Interviewer: The target is the chi subunit of DNA polymerase III: MTEVLFYHLQRQPLEAVLPTLVEKSLERGWRVAIESPERERLAALDDHLWTYREESFLPHGTEADPDASSQPVVLTTSPDNPNDASVRFLVDGATLSVEAARYDRIVVLFDGNDDEALAEARGQWRVAREQGFDVTYWQQDERGRWQKKA

The starting design is a 65-residue minibinder: SKNEIILKRLELYKKYYPNNLEFKDKLMKKLENGEEITEEDVLEFIEKYPEDKKKYEAILQIVKR

This is the structural model for those sequences.
């Protein structure tokens, strides 16, 4: 059963949250795809994943890289799955595709301070529930801990 | 230390990007001998392998500190 997790970003930006969630997926032995429809945002995330930690980085490629299929994390602007990921992150307004059921887990991160992003996420939430996915909704408390709200 | 940070990155680069291993091993050997990696060392590698630019730019930023 595909799990669809909606992460409401309010207290921290995407760049602060995404690497930690991807790290946890990699620690479990999962392969990850990260989809953003905005090419400039994806390029900024690519740069960020090289440098967000002093001693480390997230091993990854982009969909254009010749070794994309062998990377544990791939950044893409399309609904393709170049590295056969079991976990897909949807960021910057990327939406559920018709292939959503093929994943074990889909993580939707959206800017809750942006009314348009919030409205889009609510729409995706309804679509995911109507398709029968196991849907959960997450927000950070005042101490920064992710809490399941629905 | 800078050397430890750079060495840890190179070990991961070697694991996940197994191209140009002689180049990675050259830098790792220099660090294991207690030598510092210079900006020129890193820029030479970026010039040789522009497809890996982002990886070595990350190292360059550490060297510049």
């Amino acid at each position: 059963m595909t799990e669809v997790l909606f992460y409401h970003l309010q207290r921290q930006p995407l760049e602060a949250v995404l690497p930690t969630l991807v790290e946890k997926s990699l620690e479990r032995g999962w392969r990850v795809a990260i989809e953003s429809p905005e090419r400039e945002r994806l390029a900024a995330l690519d740069d960020h994943l090289w440098t967000y930690r002093e001693e480390s980085f997230l091993p990854h490629g982009t969909e254009a890289d010749p070794d994309a299929s062998s990377q544990p994390v791939v950044l893409t602007t399309s609904p393709d799955n170049p590295n056969d990921a079991s976990v897909r992150f949807l960021v910057d307004g990327a939406t559920l595709s018709v292939e959503a059921a093929r994943y074990d887990r889909i993580v939707v991160l959206f800017d809750g301070n942006d009314d348009e992003a919030l409205a889009e996420a609510r729409g995706q939430w309804r679509v995911a529930r109507e398709q029968g996915f196991d849907v959960t909704y997450w927000q950070q408390d005042e101490r920064g801990r992710w809490q399941k709200k629905a | 230390s800078k050397n430890e940070i750079i060495l840890k990155r190179l070990e991961l680069y070697k694991k996940y990007y197994p191209n140009n291993l002689e180049f990675k091993d050259k830098l790792m050997k220099k660090l294991e001998n207690g030598e510092e990696i210079t900006e020129e060392d890193v820029l030479e590698f970026i010039e040789k392998y522009p497809e890996d630019k982002k990886k070595y730019e990350a190292i360059l930023q550490i060297v510049k500190r």

Where do they meet?

Designer: Mostly along a target loop running from R53 to H60, beside the helical W50. The binder's first helix and the following loop cover the target's F57 and P59, while its fourth helix and tail reach W50 and the acidic D46, D47 and E54. All structures and shifts in binding here are computed, with no measurement to confirm them.

Interviewer: Would Y to F at binder position 16 be predicted to mature affinity?

Designer: No, predicted affinity stays about flat, so Y16 stays. On helix 1, tyrosine rests against the target's P59. Phenylalanine keeps that contact and adds P72 and a backbone hydrogen bond with Q71, suggesting the hydroxyl is dispensable.

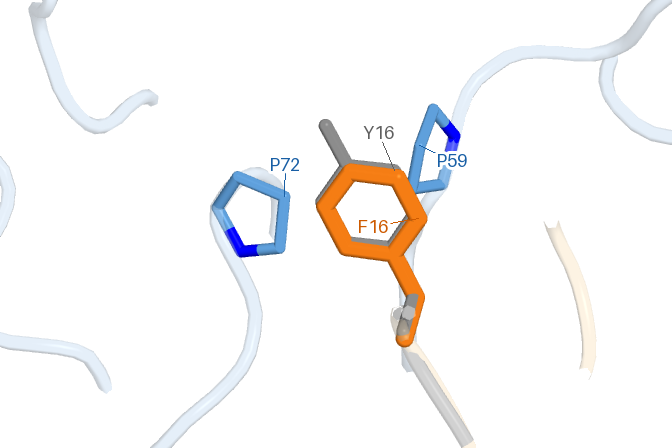
Y to F at position 16, with the old side chain gray, the new one orange, and target P59 and P72 blue. In every panel, a dashed line is a polar contact in that particular model; a bond that most other predictions lack is treated as absent in the text.

Interviewer: Does R to K at position 9 raise predicted binding?

Designer: It doesn't; it lowers it in the prediction, and R9 stays. From helix 1, arginine hydrogen-bonds to the target backbone at W50, R53, E54 and S56. The lysine candidate has no reliable placement. It keeps the charge, but one amine probably cannot replace arginine's broad array of donors.

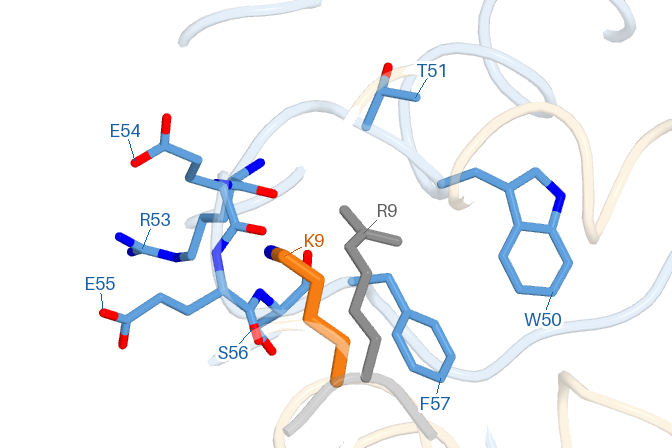
R to K at position 9, overlaid on the earlier pose, with target W50 and R53 through F57.

Interviewer: How would you classify the predicted effect of L to E at position 12?

Designer: Predicted binding increases, making this the working design, the one later changes build on. Leucine on helix 1 touched the target's S56 and F57; glutamate keeps only F57. Binder Y17 gains packing against target H60, while binder K8 loses its salt bridge to target E55. These contacts don't clearly explain the gain.

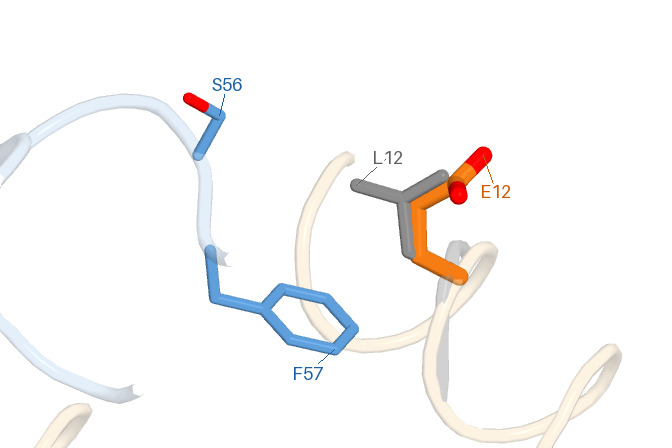
L to E at position 12, beside target S56 and F57.

Interviewer: Is R to N at position 9 expected to mature affinity?

Designer: No, predicted affinity erodes sharply, so R9 remains. Arginine was bonding to the target backbone at W50, R53 and S56, and no dependable complex emerges with asparagine. The shorter, neutral amide probably cannot span those sites.

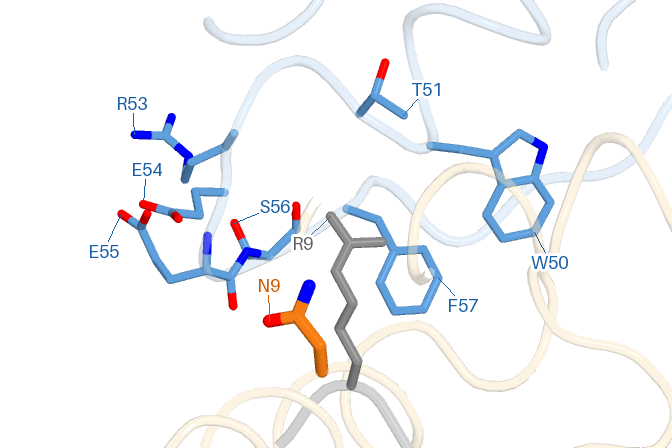
R to N at position 9, overlaid on the earlier pose, with target W50, R53 and S56.

Interviewer: Take Y to S at 16, Q to Y at 61 and I to M at 62. Does modelled binding rise?

Designer: No, modelled binding falls steeply, and all three are dropped. In the working design, Y16 meets the target's P59, P72 and Q71, while Q61 and I62 on helix 4 only graze target T51 and E54, respectively. The candidate's placement is uncertain. Losing a ring against the prolines is a plausible cause, but it isn't isolated.

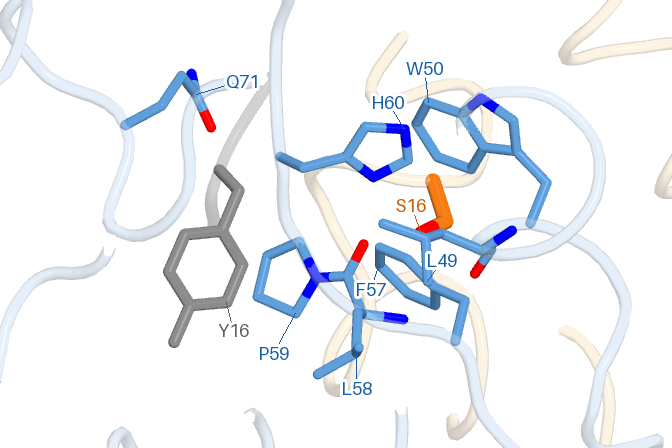
Y to S at position 16, overlaid on the earlier pose, near target P59, H60 and Q71.

Interviewer: With I to V at position 5, is predicted binding increased, decreased or unchanged?

Designer: Essentially unchanged in the prediction, so I5 stays. This helix 1 isoleucine lies against the target's E54 and E55. Valine, one carbon smaller, reaches only E55, suggesting the E54 contact contributes little.

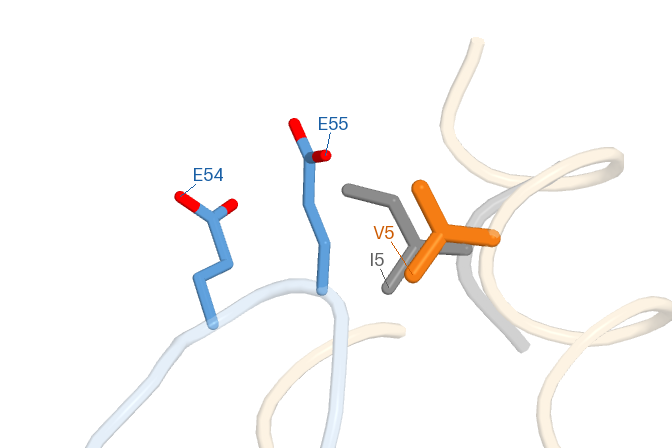
I to V at position 5, beside target E54 and E55.

Interviewer: Would Y to T at 16, K to F at 55, A to V at 58 and R to N at 65 improve computed affinity?

Designer: No, computed affinity drops heavily, and none is kept. Binder Y16 covered the target's prolines, K55 leaned on target W50, A58 skimmed target W50 and T51, and the tail's R65 paired with target E54. With no credible new pose, the loss could reflect the missing ring, lost charge or crowding.

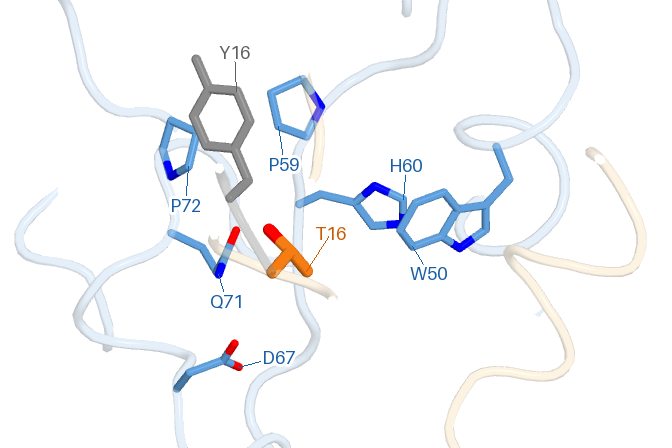
Y to T at position 16, overlaid on the earlier pose, near target P59, Q71 and P72.

Interviewer: Do R to N at 9, D to E at 52 and Q to R at 61 raise predicted binding?

Designer: They do, by prediction, and all three enter the working design. N9 hydrogen-bonds to the target's E55 backbone and touches F57. R61 packs against target T51 and bonds to the backbone of R53 and S56, while binder position 52 makes no lasting contact either way. Binder I62 and R65 now engage target E55, though R65 loses packing on target E54, and binder Y13 leaves target W50.

Since N9 alone fared badly, R61 plausibly takes over the old arginine's job from helix 4, although no candidate isolates it.

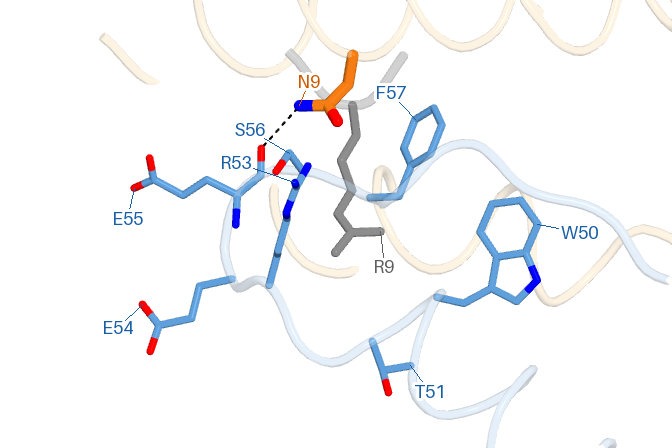
R to N at position 9, with target W50 and R53 through F57.

Interviewer: How does R to I at position 65 affect modelled binding?

Designer: Modelled binding decreases greatly, so R65 stays. Arginine both packs against the target's E55 and forms a salt bridge with it. The isoleucine candidate cannot be placed with confidence, perhaps because a hydrocarbon offers that acid no partner.

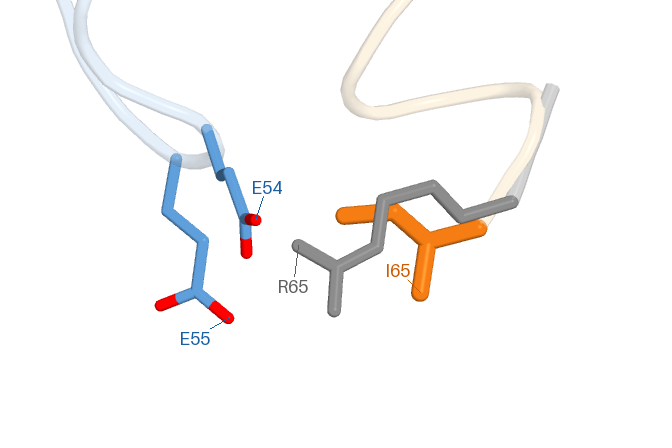
R to I at position 65, overlaid on the earlier pose, beside target E54 and E55.

Interviewer: Would Y to I at position 13 count as affinity-maturing in the predictions?

Designer: Yes, predicted affinity improves greatly, and I13 joins the working design. Both side chains pack from helix 1 against the target's F57, and binder R61 gains a hydrogen bond to the target's E54 backbone. The smaller, branched side chain may let the binder settle more snugly against the loop.

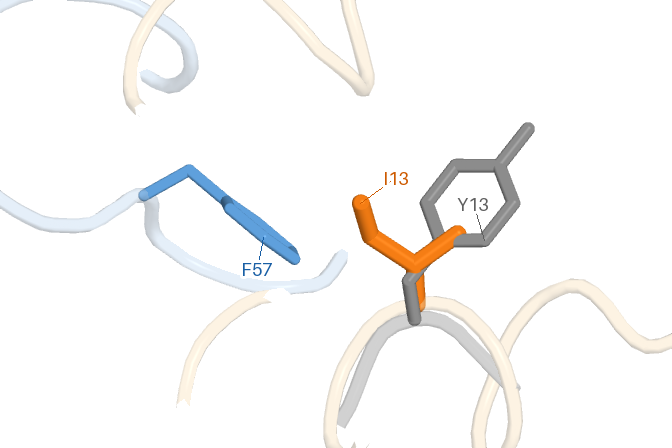
Y to I at position 13, beside target F57.

Interviewer: Does K to M at position 54 strengthen computed binding?

Designer: It doesn't; computed binding is about level, and K54 stays. From helix 4, lysine forms salt bridges with the target's D46 and D47 and lies against W50. Methionine keeps only W50. Those bridges may be worth little, or nonpolar packing may offset their loss.

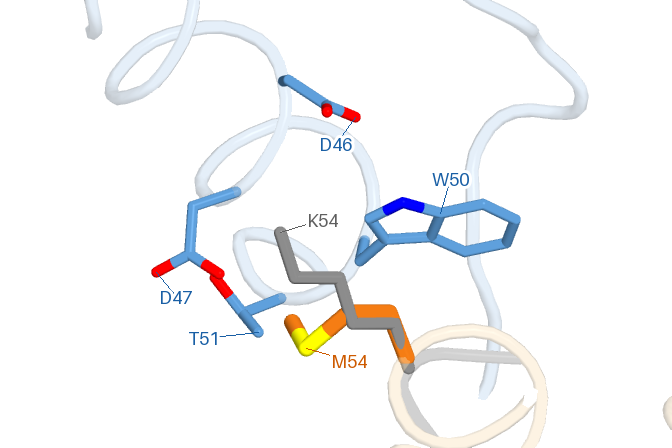
K to M at position 54, with target D46, D47, W50 and T51.

Interviewer: On this working design, how would you classify R to I at position 65?

Designer: Predicted binding decreases, and R65 is retained. Isoleucine gives up the salt bridge and packing with target E55 and finds no stable contact, while binder Y17 loses target F57. That again suggests the tail benefits from positive charge.

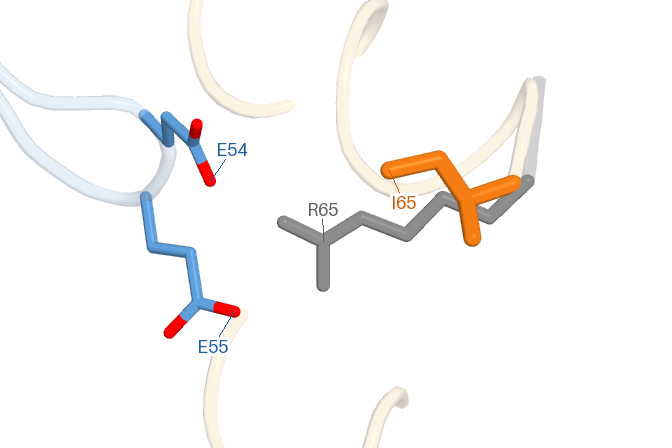
R to I at position 65, beside target E54 and E55.

Interviewer: Are Y to A at 16, Y to M at 17 and K to V at 54 expected to mature affinity?

Designer: No, expected affinity erodes severely, and the candidate is set aside. Y16 covered the target's prolines, and K54 met target D46, D47 and W50. Y17, just beyond helix 1, nestled against target W50, F57, H60 and Q71 and bonded to H60's backbone. No trustworthy pose remains. Removing both rings probably costs much packing, though the changes can't be separated.

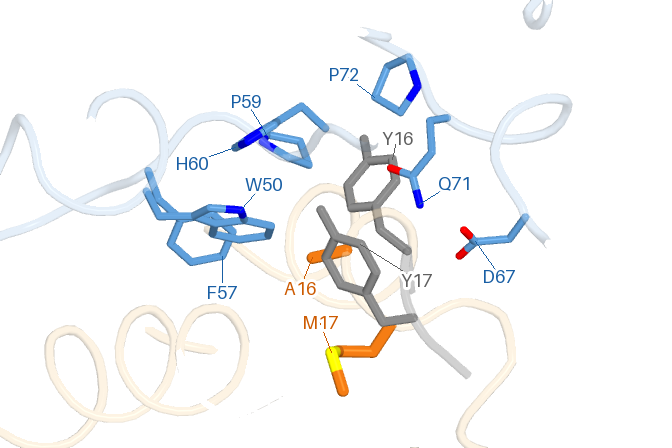
Y to A at position 16 and Y to M at 17, near target W50, F57, P59 and H60.

Interviewer: Consider N to Q at 9, K to F at 55, A to H at 58 and R to L at 61. Does predicted binding rise?

Designer: No, predicted binding is far lower, and none carries forward. N9 bonded to the target backbone at E55, and R61 at R53 and E54. K55 touched target W50, and A58 sat against target S56. The new arrangement is unresolved. Leucine cannot supply arginine's hydrogen bonds, and histidine may crowd the loop, but neither is singled out.

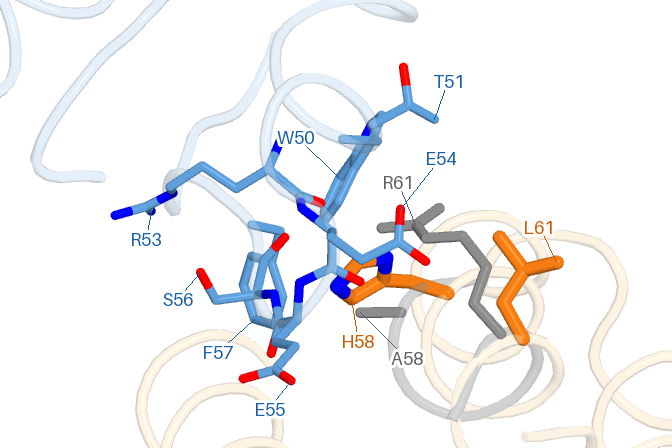
A to H at position 58 and R to L at 61, overlaid on the earlier pose, near target R53, E54 and S56.

Interviewer: What is the computed effect of L to K at 21, E to D at 32, E to K at 44 and K to M at 54?

Designer: Computed binding increases, and all four join the working design. Positions 21 and 32 on helix 2 and 44 on helix 3 have no persistent target contact, before or after. M54 keeps target W50 and gives up the bridges to D46 and D47, a change that was neutral alone. The contacts leave this gain unexplained.

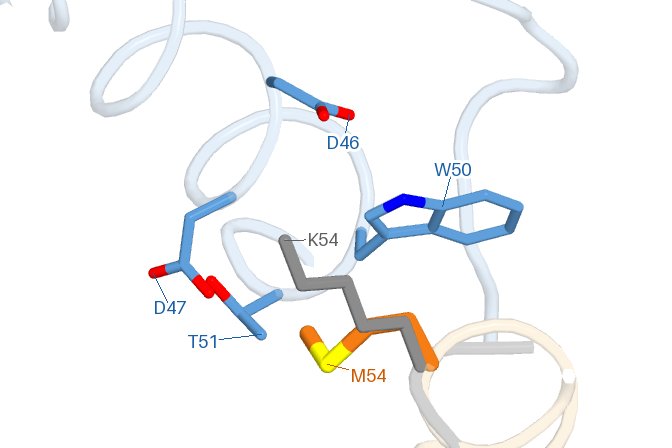
K to M at position 54, with target D46, D47, W50 and T51.

Interviewer: Would Y to E at position 17 be predicted to mature affinity?

Designer: No, predicted affinity falls a long way, so Y17 stays. Tyrosine contacts the target's W50, F57, H60 and Q71 and bonds to H60's backbone, whereas glutamate yields no convincing complex. A charged carboxylate probably suits this largely aromatic patch poorly.

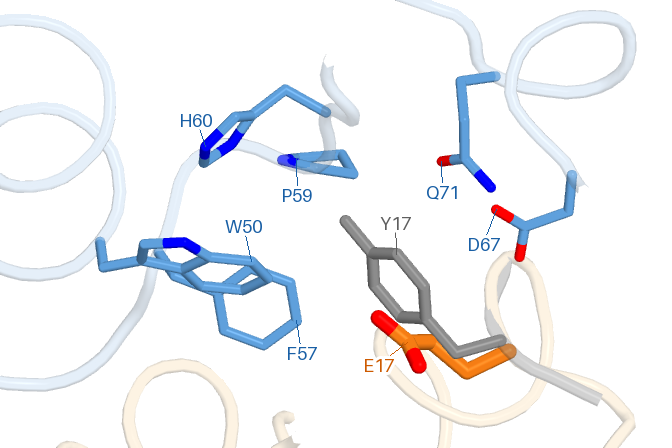
Y to E at position 17, overlaid on the earlier pose, near target W50, F57, H60 and Q71.

Interviewer: Which design comes out best?

Designer: The one carrying N9, E12, I13, K21, D32, K44, E52, M54 and R61, predicted to bind far better than the start, with a confidently modelled interface: SKNEIILKNLEEIKKYYPNNKEFKDKLMKKLDNGEEITEEDVLKFIEKYPEEKMKYEAILRIVKR

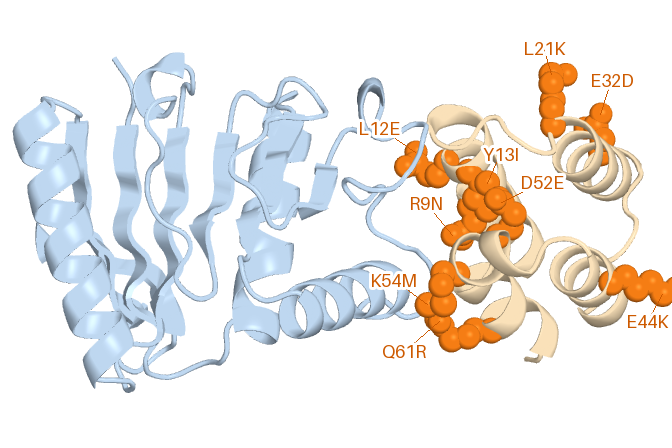
The whole final complex, target pale blue and binder pale orange, with side chains that differ from the start as orange spheres.

Interviewer: What does this target want from a binder?

Designer: The predictions favor an aromatic ring at binder position 16 against the target's prolines, tyrosine at 17 against its aromatic patch, and isoleucine over tyrosine at 13, with glutamate over leucine at 12, beside target F57. They favor an arginine bonding to the target loop's backbone, from position 9 or from 61 with asparagine at 9, and another at 65 for target E54 and E55. Position 5 tolerates valine, and 54 takes lysine or methionine against target W50.

They disfavor acid at 17, isoleucine at 65 and removing the backbone-binding arginine without a replacement. Small residues at 16 and bulkier ones at 55 and 58 also look risky, though that evidence comes only from combined changes.